Engineer: The target is a predicted transcriptional regulator from Actinomycetes, possibly a single domain of it. The site spans helices, strands and loops.

Target sequence: MRTAPSVTPALSPHDTHEHHDHPEVGPAHRDLIAQVLDTWSLQVLAELCDRPSRFNELRRAIPAVTQKSLTATLRRLERNGVVAREVVATRPVAVRYSITPLGKTFREPVDALLAWTTAHMADVEQAREAFDDATDAEHDVR

Starting minibinder, 68 residues: SKKYEYFRKVFKKIGKFFESKGNYKLAKIAYDALEWVEENPKQDTDYVINQFIQLADPAIDDFDWNVQ

Here is the predicted structure of the unmutated complex.
Amino acid sequence: MRTAPSVTPALSPHDTHEHHDHPEVGPAHRDLIAQVLDTWSLQVLAELCDRPSRFNELRRAIPAVTQKSLTATLRRLERNGVVAREVVATRPVAVRYSITPLGKTFREPVDALLAWTTAHMADVEQAREAFDDATDAEHDVR
Amino acid sequence: SKKYEYFRKVFKKIGKFFESKGNYKLAKIAYDALEWVEENPKQDTDYVINQFIQLADPAIDDFDWNVQ
Repeated sequence: MRTAPSVTPALSPHDTHEHHDHPEVGPAHRDLIAQVLDTWSLQVLAELCDRPSRFNELRRAIPAVTQKSLTATLRRLERNGVVAREVVATRPVAVRYSITPLGKTFREPVDALLAWTTAHMADVEQAREAFDDATDAEHDVR
Repeated sequence: SKKYEYFRKVFKKIGKFFESKGNYKLAKIAYDALEWVEENPKQDTDYVINQFIQLADPAIDDFDWNVQ
């Protein structure tokens, strides 16, 4: 039946000019990325991947966020189909948020970005120090 | 008491706001929240306000929260 392995070598850099597997990042794609990758969106998604949560549970998990910012973030994520809002009681009123099936597909790219920052923070800090040291040395030579 | 008085005034105002827009479902929920807090005077009114905001979003965006 299938006899060949599915593993394929990565394309070489010069092949990218003639291949359209990587479309250009247009205004609509940049807008979607900006809406779902900001600091509050990433932290909300991380919390909701663990469990559905009420608003105040999210506030406690994200201590720096204001009520206004969290409301706007949840609305934006709901509008983009990543988060669902459910009314779970009306006496007293209570609302719960959960990640959608579409939102679950976004988890992998988010996790990859966060893993990169964890793996490379020391490299970034070293690069920053070298830049800052070189800038200070240039200033001091005067 | 100061939080309770603000809550009572603002939820009456919310009920009228949604009535004027024809949103009788949200108006009823606002009036029910007012009644429930009156029955439960130790309830955290900021919590109830926040939950109503989340329920009514975005229909509540135009509401003027000032009651003084």

Analyst: The target offers positive charges at Arg54, Arg75 and Arg91, and nonpolar surface at Phe55 and from Pro92 to Val95. All structures and outcomes here are computed predictions, untested by experiment.

Engineer: The first trial makes the binder replacements A33N, Q51D and D57G. Ala33 has no stable contact, Gln51 lies against target Val93 and Ala94 and hydrogen-bonds to the Val95 backbone, and Asp57 pairs with target Arg75 while its backbone bonds to Arg85. What happens?

Analyst: It is a large predicted gain and becomes the incumbent, the design that later replacements build on. Asn33 hydrogen-bonds to the target backbone at Thr90 and Val93. Asp51 keeps the Val95 bond and adds a salt bridge to target Arg54, while Gly57 holds Arg75 only through its backbone. Short polar side chains probably suit the exposed backbone and nearby charge, though no single replacement can be credited.

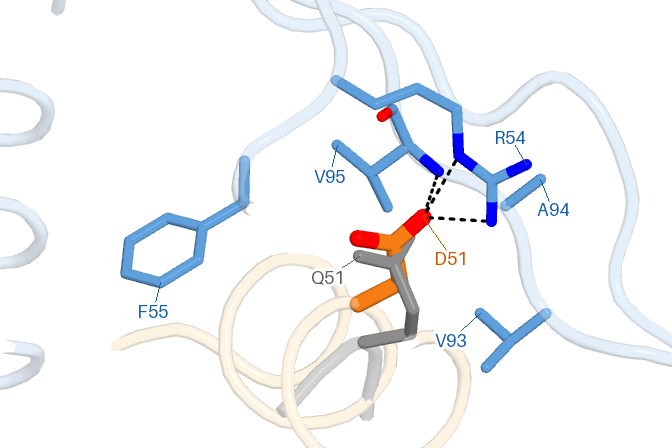
Q51D, with the old side chain gray, the new one orange, and target Arg54, Phe55 and Val93 to Val95 blue. These views use one predicted model apiece and draw its polar contacts as dashes; a bond that most other predictions lack is treated as absent in the text.

Engineer: What about E39R and D46T? Glu39 forms a salt bridge with target Arg91, and Asp46 grazes target Asn56.

Analyst: Predicted binding is essentially unchanged, so the incumbent stays. Arg39 finds no lasting partner and Thr46 remains marginal. Binder Asp32 now pairs with Arg91, which may offset the lost bridge.

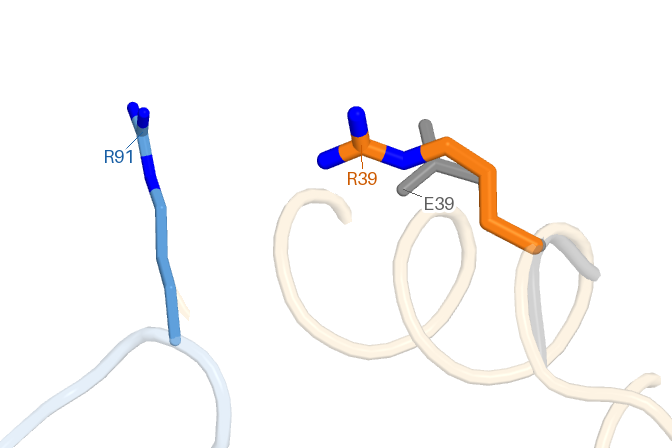
E39R beside target Arg91.

Engineer: Take W36Y and Y47E. Trp36 rests on target Arg91 and Pro92, and Tyr47 on target Arg54 and Asn56.

Analyst: This ranks higher, and both replacements carry forward. Tyr36 covers the same loop residues with a smaller ring, Glu47 forms a salt bridge with Arg54, and binder Asn33 gains contact with Pro92. Another acid beside Arg54 is a plausible benefit, but the ring change could matter as much.

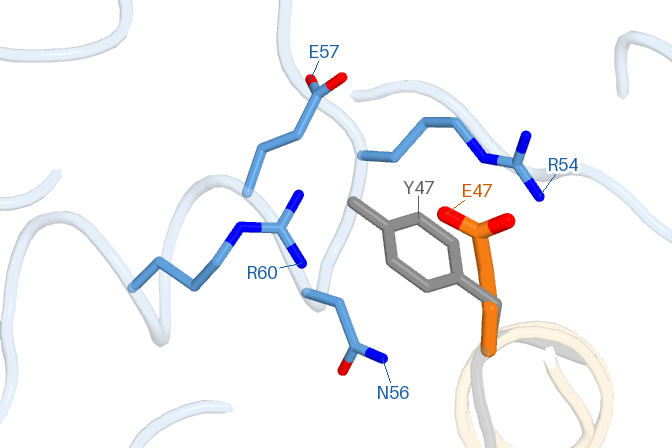
Y47E with target Arg54, Asn56, Glu57 and Arg60.

Engineer: How do N33M, N50L and P58Y fare? Asn33 bonds to the target loop's backbone, Asn50 touches target Phe55 and bonds to Asn56, and Pro58 leans on target Arg75.

Analyst: They are expected to hurt and are not kept. Met33 lies along target Arg91 to Val93, Leu50 meets Phe55 and Gln67, and Tyr58 stays on Arg75. The hydrogen bonds of both asparagines vanish, suggesting that nonpolar contact does not make up for them.

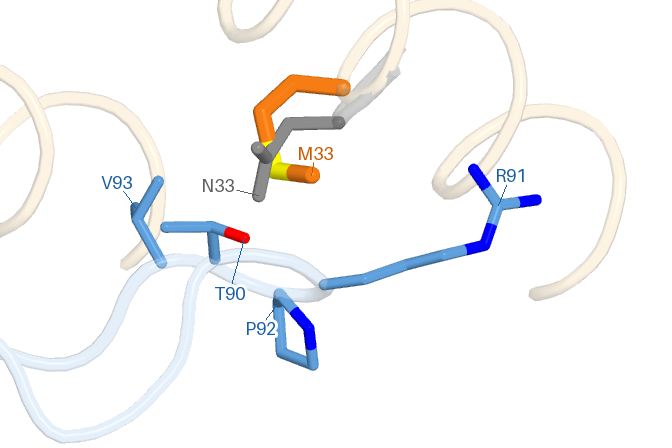
N33M against target Thr90 to Val93.

Engineer: Next come D32K, E35Q and E47N. Asp32 brushes target Arg91, Glu35 pairs with it, and Glu47 pairs with target Arg54.

Analyst: The variant ranks about level, leaving the incumbent in place. Lys32 and Gln35 hardly reach Arg91, and Asn47 hydrogen-bonds to target Asn56. Both lost salt bridges therefore look dispensable, although the new bond may compensate.

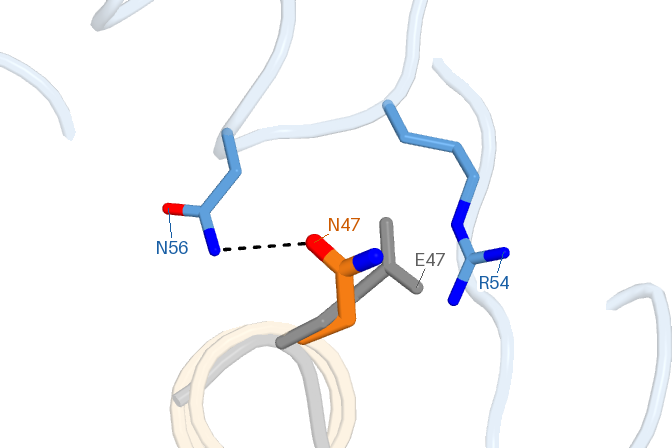
E47N near target Arg54 and Asn56.

Engineer: And I29K, Y36F and D46N? Ile29 sits against target Thr90, Tyr36 against Arg91 and Pro92, and Asp46 just reaches Asn56.

Analyst: That is a large predicted loss, and the incumbent stands. No reliable bound arrangement emerges, so contacts cannot explain it. A lysine near this arginine-bearing loop, or removal of the tyrosine hydroxyl, might be responsible, but neither is isolated.

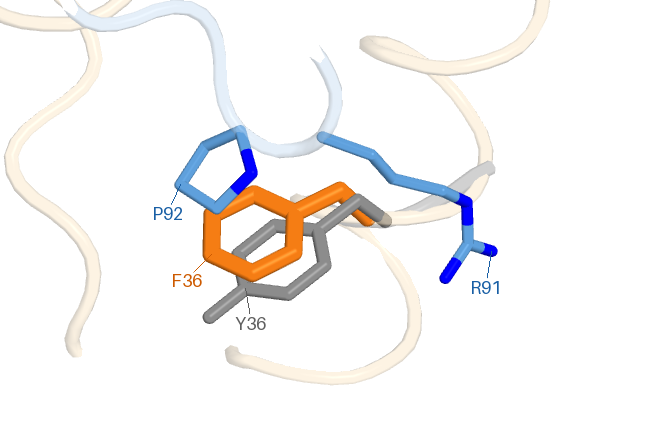
Y36F laid onto the earlier design's pose, with target Arg91 and Pro92.

Engineer: Consider D51M, F52Y and G57Y. Asp51 engages target Arg54 and the Val95 backbone, Phe52 skims target Val93, and the Gly57 backbone bonds to target Arg75.

Analyst: Predicted binding is reduced, so these are dropped. Met51 occupies the same patch without the salt bridge or hydrogen bond, and Tyr52 stays peripheral. Tyr57 contacts target Arg75 and Arg85 and bonds to Glu78, apparently too little to offset losing the aspartate.

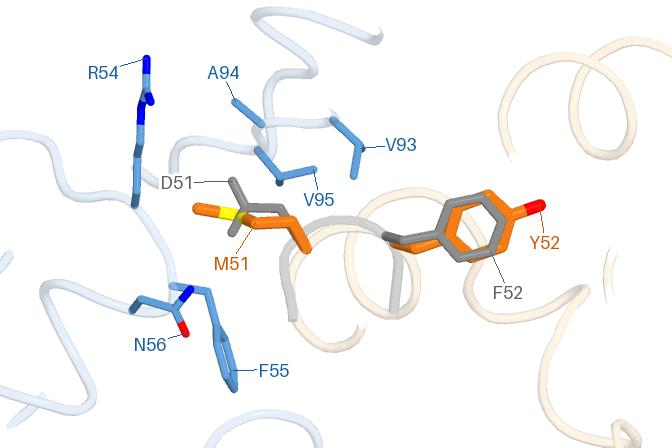
D51M and F52Y with target Arg54 to Asn56 and Val93 to Val95.

Engineer: What if the same Asp51, paired with target Arg54, and Phe52, at the edge of target Val93, change through D51V and F52V?

Analyst: The design ranks far lower and is set aside. Val51 touches target Val93 to Val95 but makes no polar link, and binder Gln54 loses contact with Val95. The missing charge probably matters. Valine also suits helices poorly, so an adjacent pair could unsettle the binder's third helix.

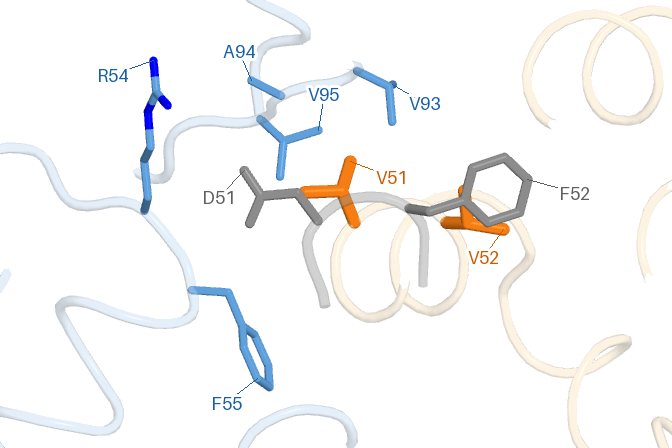
D51V and F52V with target Arg54, Phe55 and Val93 to Val95.

Engineer: Now V48S and N50Q. Val48 has only glancing contact with target Pro92 and Val93, while Asn50 lies on target Phe55 and bonds to Asn56.

Analyst: The pair ranks worse and is not retained. Ser48 stays marginal, and Gln50 touches Phe55 and Asn56 without the hydrogen bond. The longer amide may fit less well, or serine may support the helix less, but the contacts do not settle the cause.

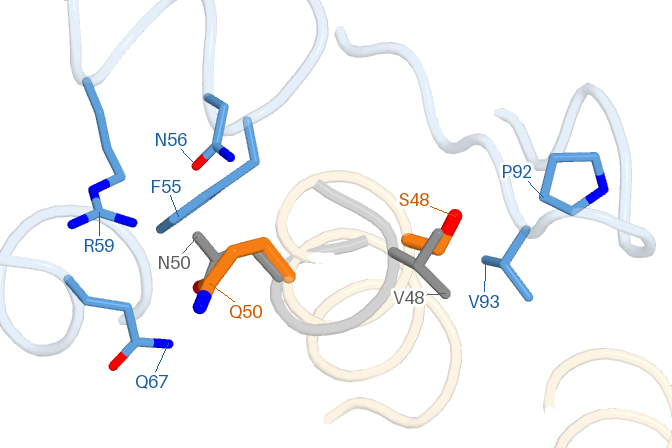
N50Q and V48S with target Phe55, Asn56, Pro92 and Val93 among their neighbours.

Engineer: K25E, K42D and W65F replace residues with no consistent target contact. What is the outcome?

Analyst: There is no appreciable predicted change, and the incumbent remains. The new residues make no stable contact either. Extra negative charge seems to offer little when placed away from the target's arginines.

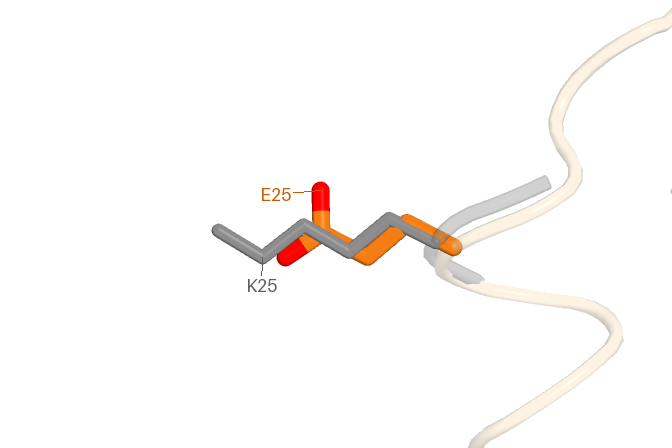
K25E, with no target residue close enough to draw.

Engineer: How about E35G, E39N and Q43S? Both glutamates pair with target Arg91, and Gln43 grazes target Pro92.

Analyst: This ranks alongside the incumbent without displacing it. None of the new residues holds on to the target. Both Arg91 bridges go at no evident cost, perhaps because water competes well for exposed charges.

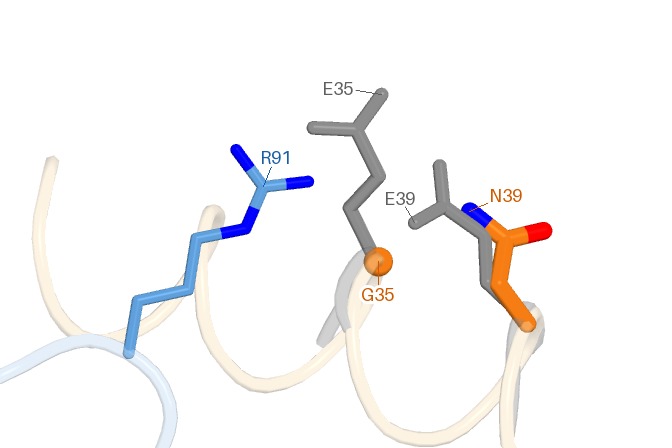
E35G and E39N near target Arg91.

Engineer: Take E47L, N50Y and D51Y. Glu47 and Asp51 both pair with target Arg54, Asp51 also bonds to Val95, and Asn50 contacts target Phe55 and Asn56.

Analyst: The result is a predicted loss, so nothing carries forward. Leu47 touches target Asn56, Tyr50 reaches Phe55, Arg59 and Gln67, and Tyr51 spreads across the site and bonds to the Asn56 backbone. Neither Arg54 bridge survives, and broader contact appears a poor substitute for that charge pairing.

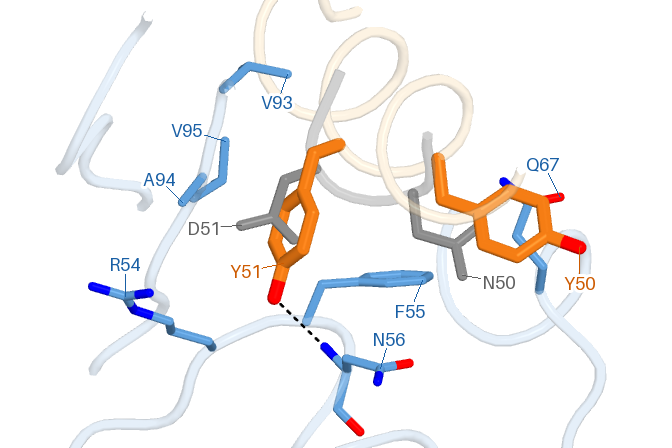
D51Y and N50Y with target Arg54 to Asn56, Gln67 and Val93 to Val95.

Engineer: What do I14M and T45V do? Neither Ile14, in the binder's first helix, nor Thr45, in its third, regularly meets the target.

Analyst: They are expected neither to help nor to hurt, and are not adopted. Met14 and Val45 also stay off the interface, which likely explains the tolerance.

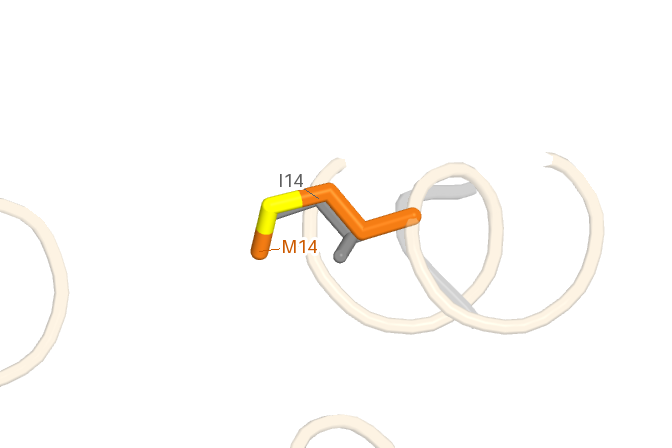
I14M, with no target residue within drawing range.

Engineer: Next are Q43M, N50D and F52Y. Gln43 and Phe52 lightly touch target Pro92 and Val93 respectively, and Asn50 rests on Phe55 while bonding to Asn56.

Analyst: Predicted binding stays about the same, and the incumbent holds. Met43 settles against Pro92, Asp50 forms a salt bridge with target Arg59, and Tyr52 remains marginal. Binder Asp51 loses its Val95 bond but keeps its Arg54 bridge, so gains and losses may cancel.

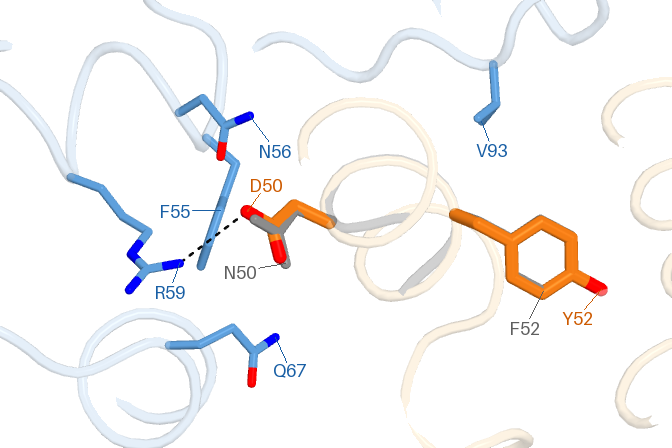
N50D and F52Y with target Phe55, Asn56, Arg59, Gln67 and Val93.

Engineer: And N33H with N50M? Asn33 bonds to the target backbone at Thr90 and Val93, and Asn50 to target Asn56.

Analyst: The ranking hardly moves, so both asparagines stay. His33 preserves the Val93 bond, and Met50 lies against target Phe55, Asn56 and Gln67. Binder Asp46 picks up links to target Asn56 and Arg59. This suggests that position 50 can do without its hydrogen bond, and that another donor can serve at 33.

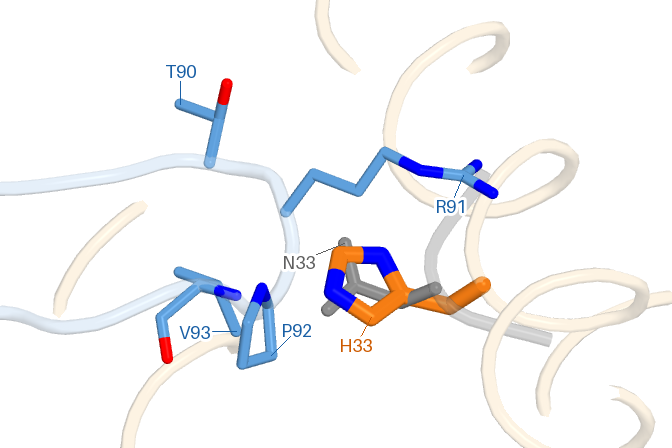
N33H against target Thr90 to Val93.

Engineer: What of I53S and Q54F? Ile53 skims target Gln67. Binder Gln54 nestles against target Phe55, Val95 and Tyr97, hydrogen-bonds to Thr71 and Tyr97, and bonds through its backbone to Arg85.

Analyst: Predicted binding is sharply reduced, and the incumbent is kept. Ser53 has no stable contact. Phe54 fills the same spot and keeps the backbone bond, but cannot bond to the hydroxyls of Thr71 and Tyr97. Leaving those unpartnered is the likely cost, though Ser53 may contribute.

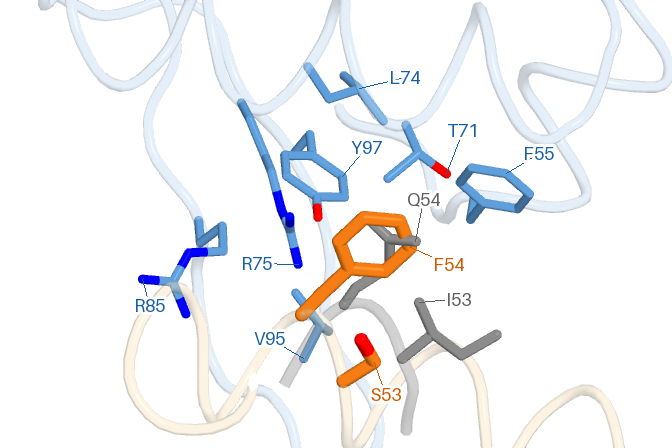
Q54F and I53S with target residues including Phe55, Thr71, Arg85, Val95 and Tyr97.

Engineer: Which design is best overall?

Analyst: The one carrying A33N, W36Y, Y47E, Q51D and D57G. It ranks far higher than the start, and its interface is predicted with confidence.

Final sequence: SKKYEYFRKVFKKIGKFFESKGNYKLAKIAYDNLEYVEENPKQDTDEVINDFIQLAGPAIDDFDWNVQ

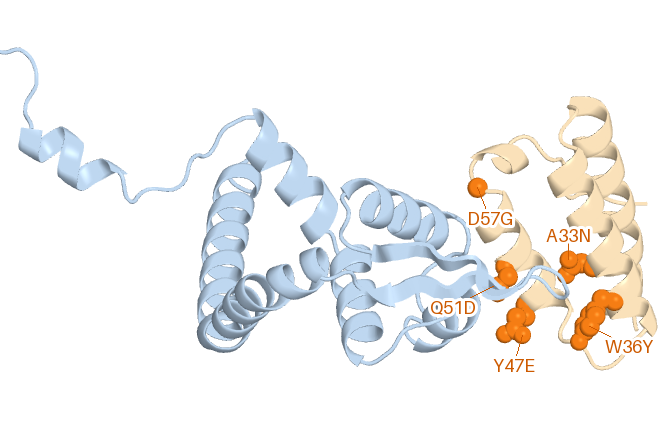
The whole final complex, with the target pale blue, the binder pale orange and side chains that differ from the start as orange spheres.

Engineer: What does this target want from a binder?

Analyst: The predictions favor well-placed polar groups, with the caution that every trial changes several residues. The central binder positions appear to be 51, with aspartate facing target Arg54; 54, with glutamine bonding to target Thr71 and Tyr97; and 33, with a donor such as asparagine or histidine for the target loop's backbone. They also favor keeping binder Ile29 and Tyr36 against that loop.

Binder Glu47 fits but seems replaceable, position 50 accepts aspartate or methionine in the combinations tried, and the acids at 35 and 39 look optional. The changes to avoid, as modelled, are nonpolar or aromatic side chains at 51 and 54, and probably methionine at 33, which maintain contact but give up specific polar partners.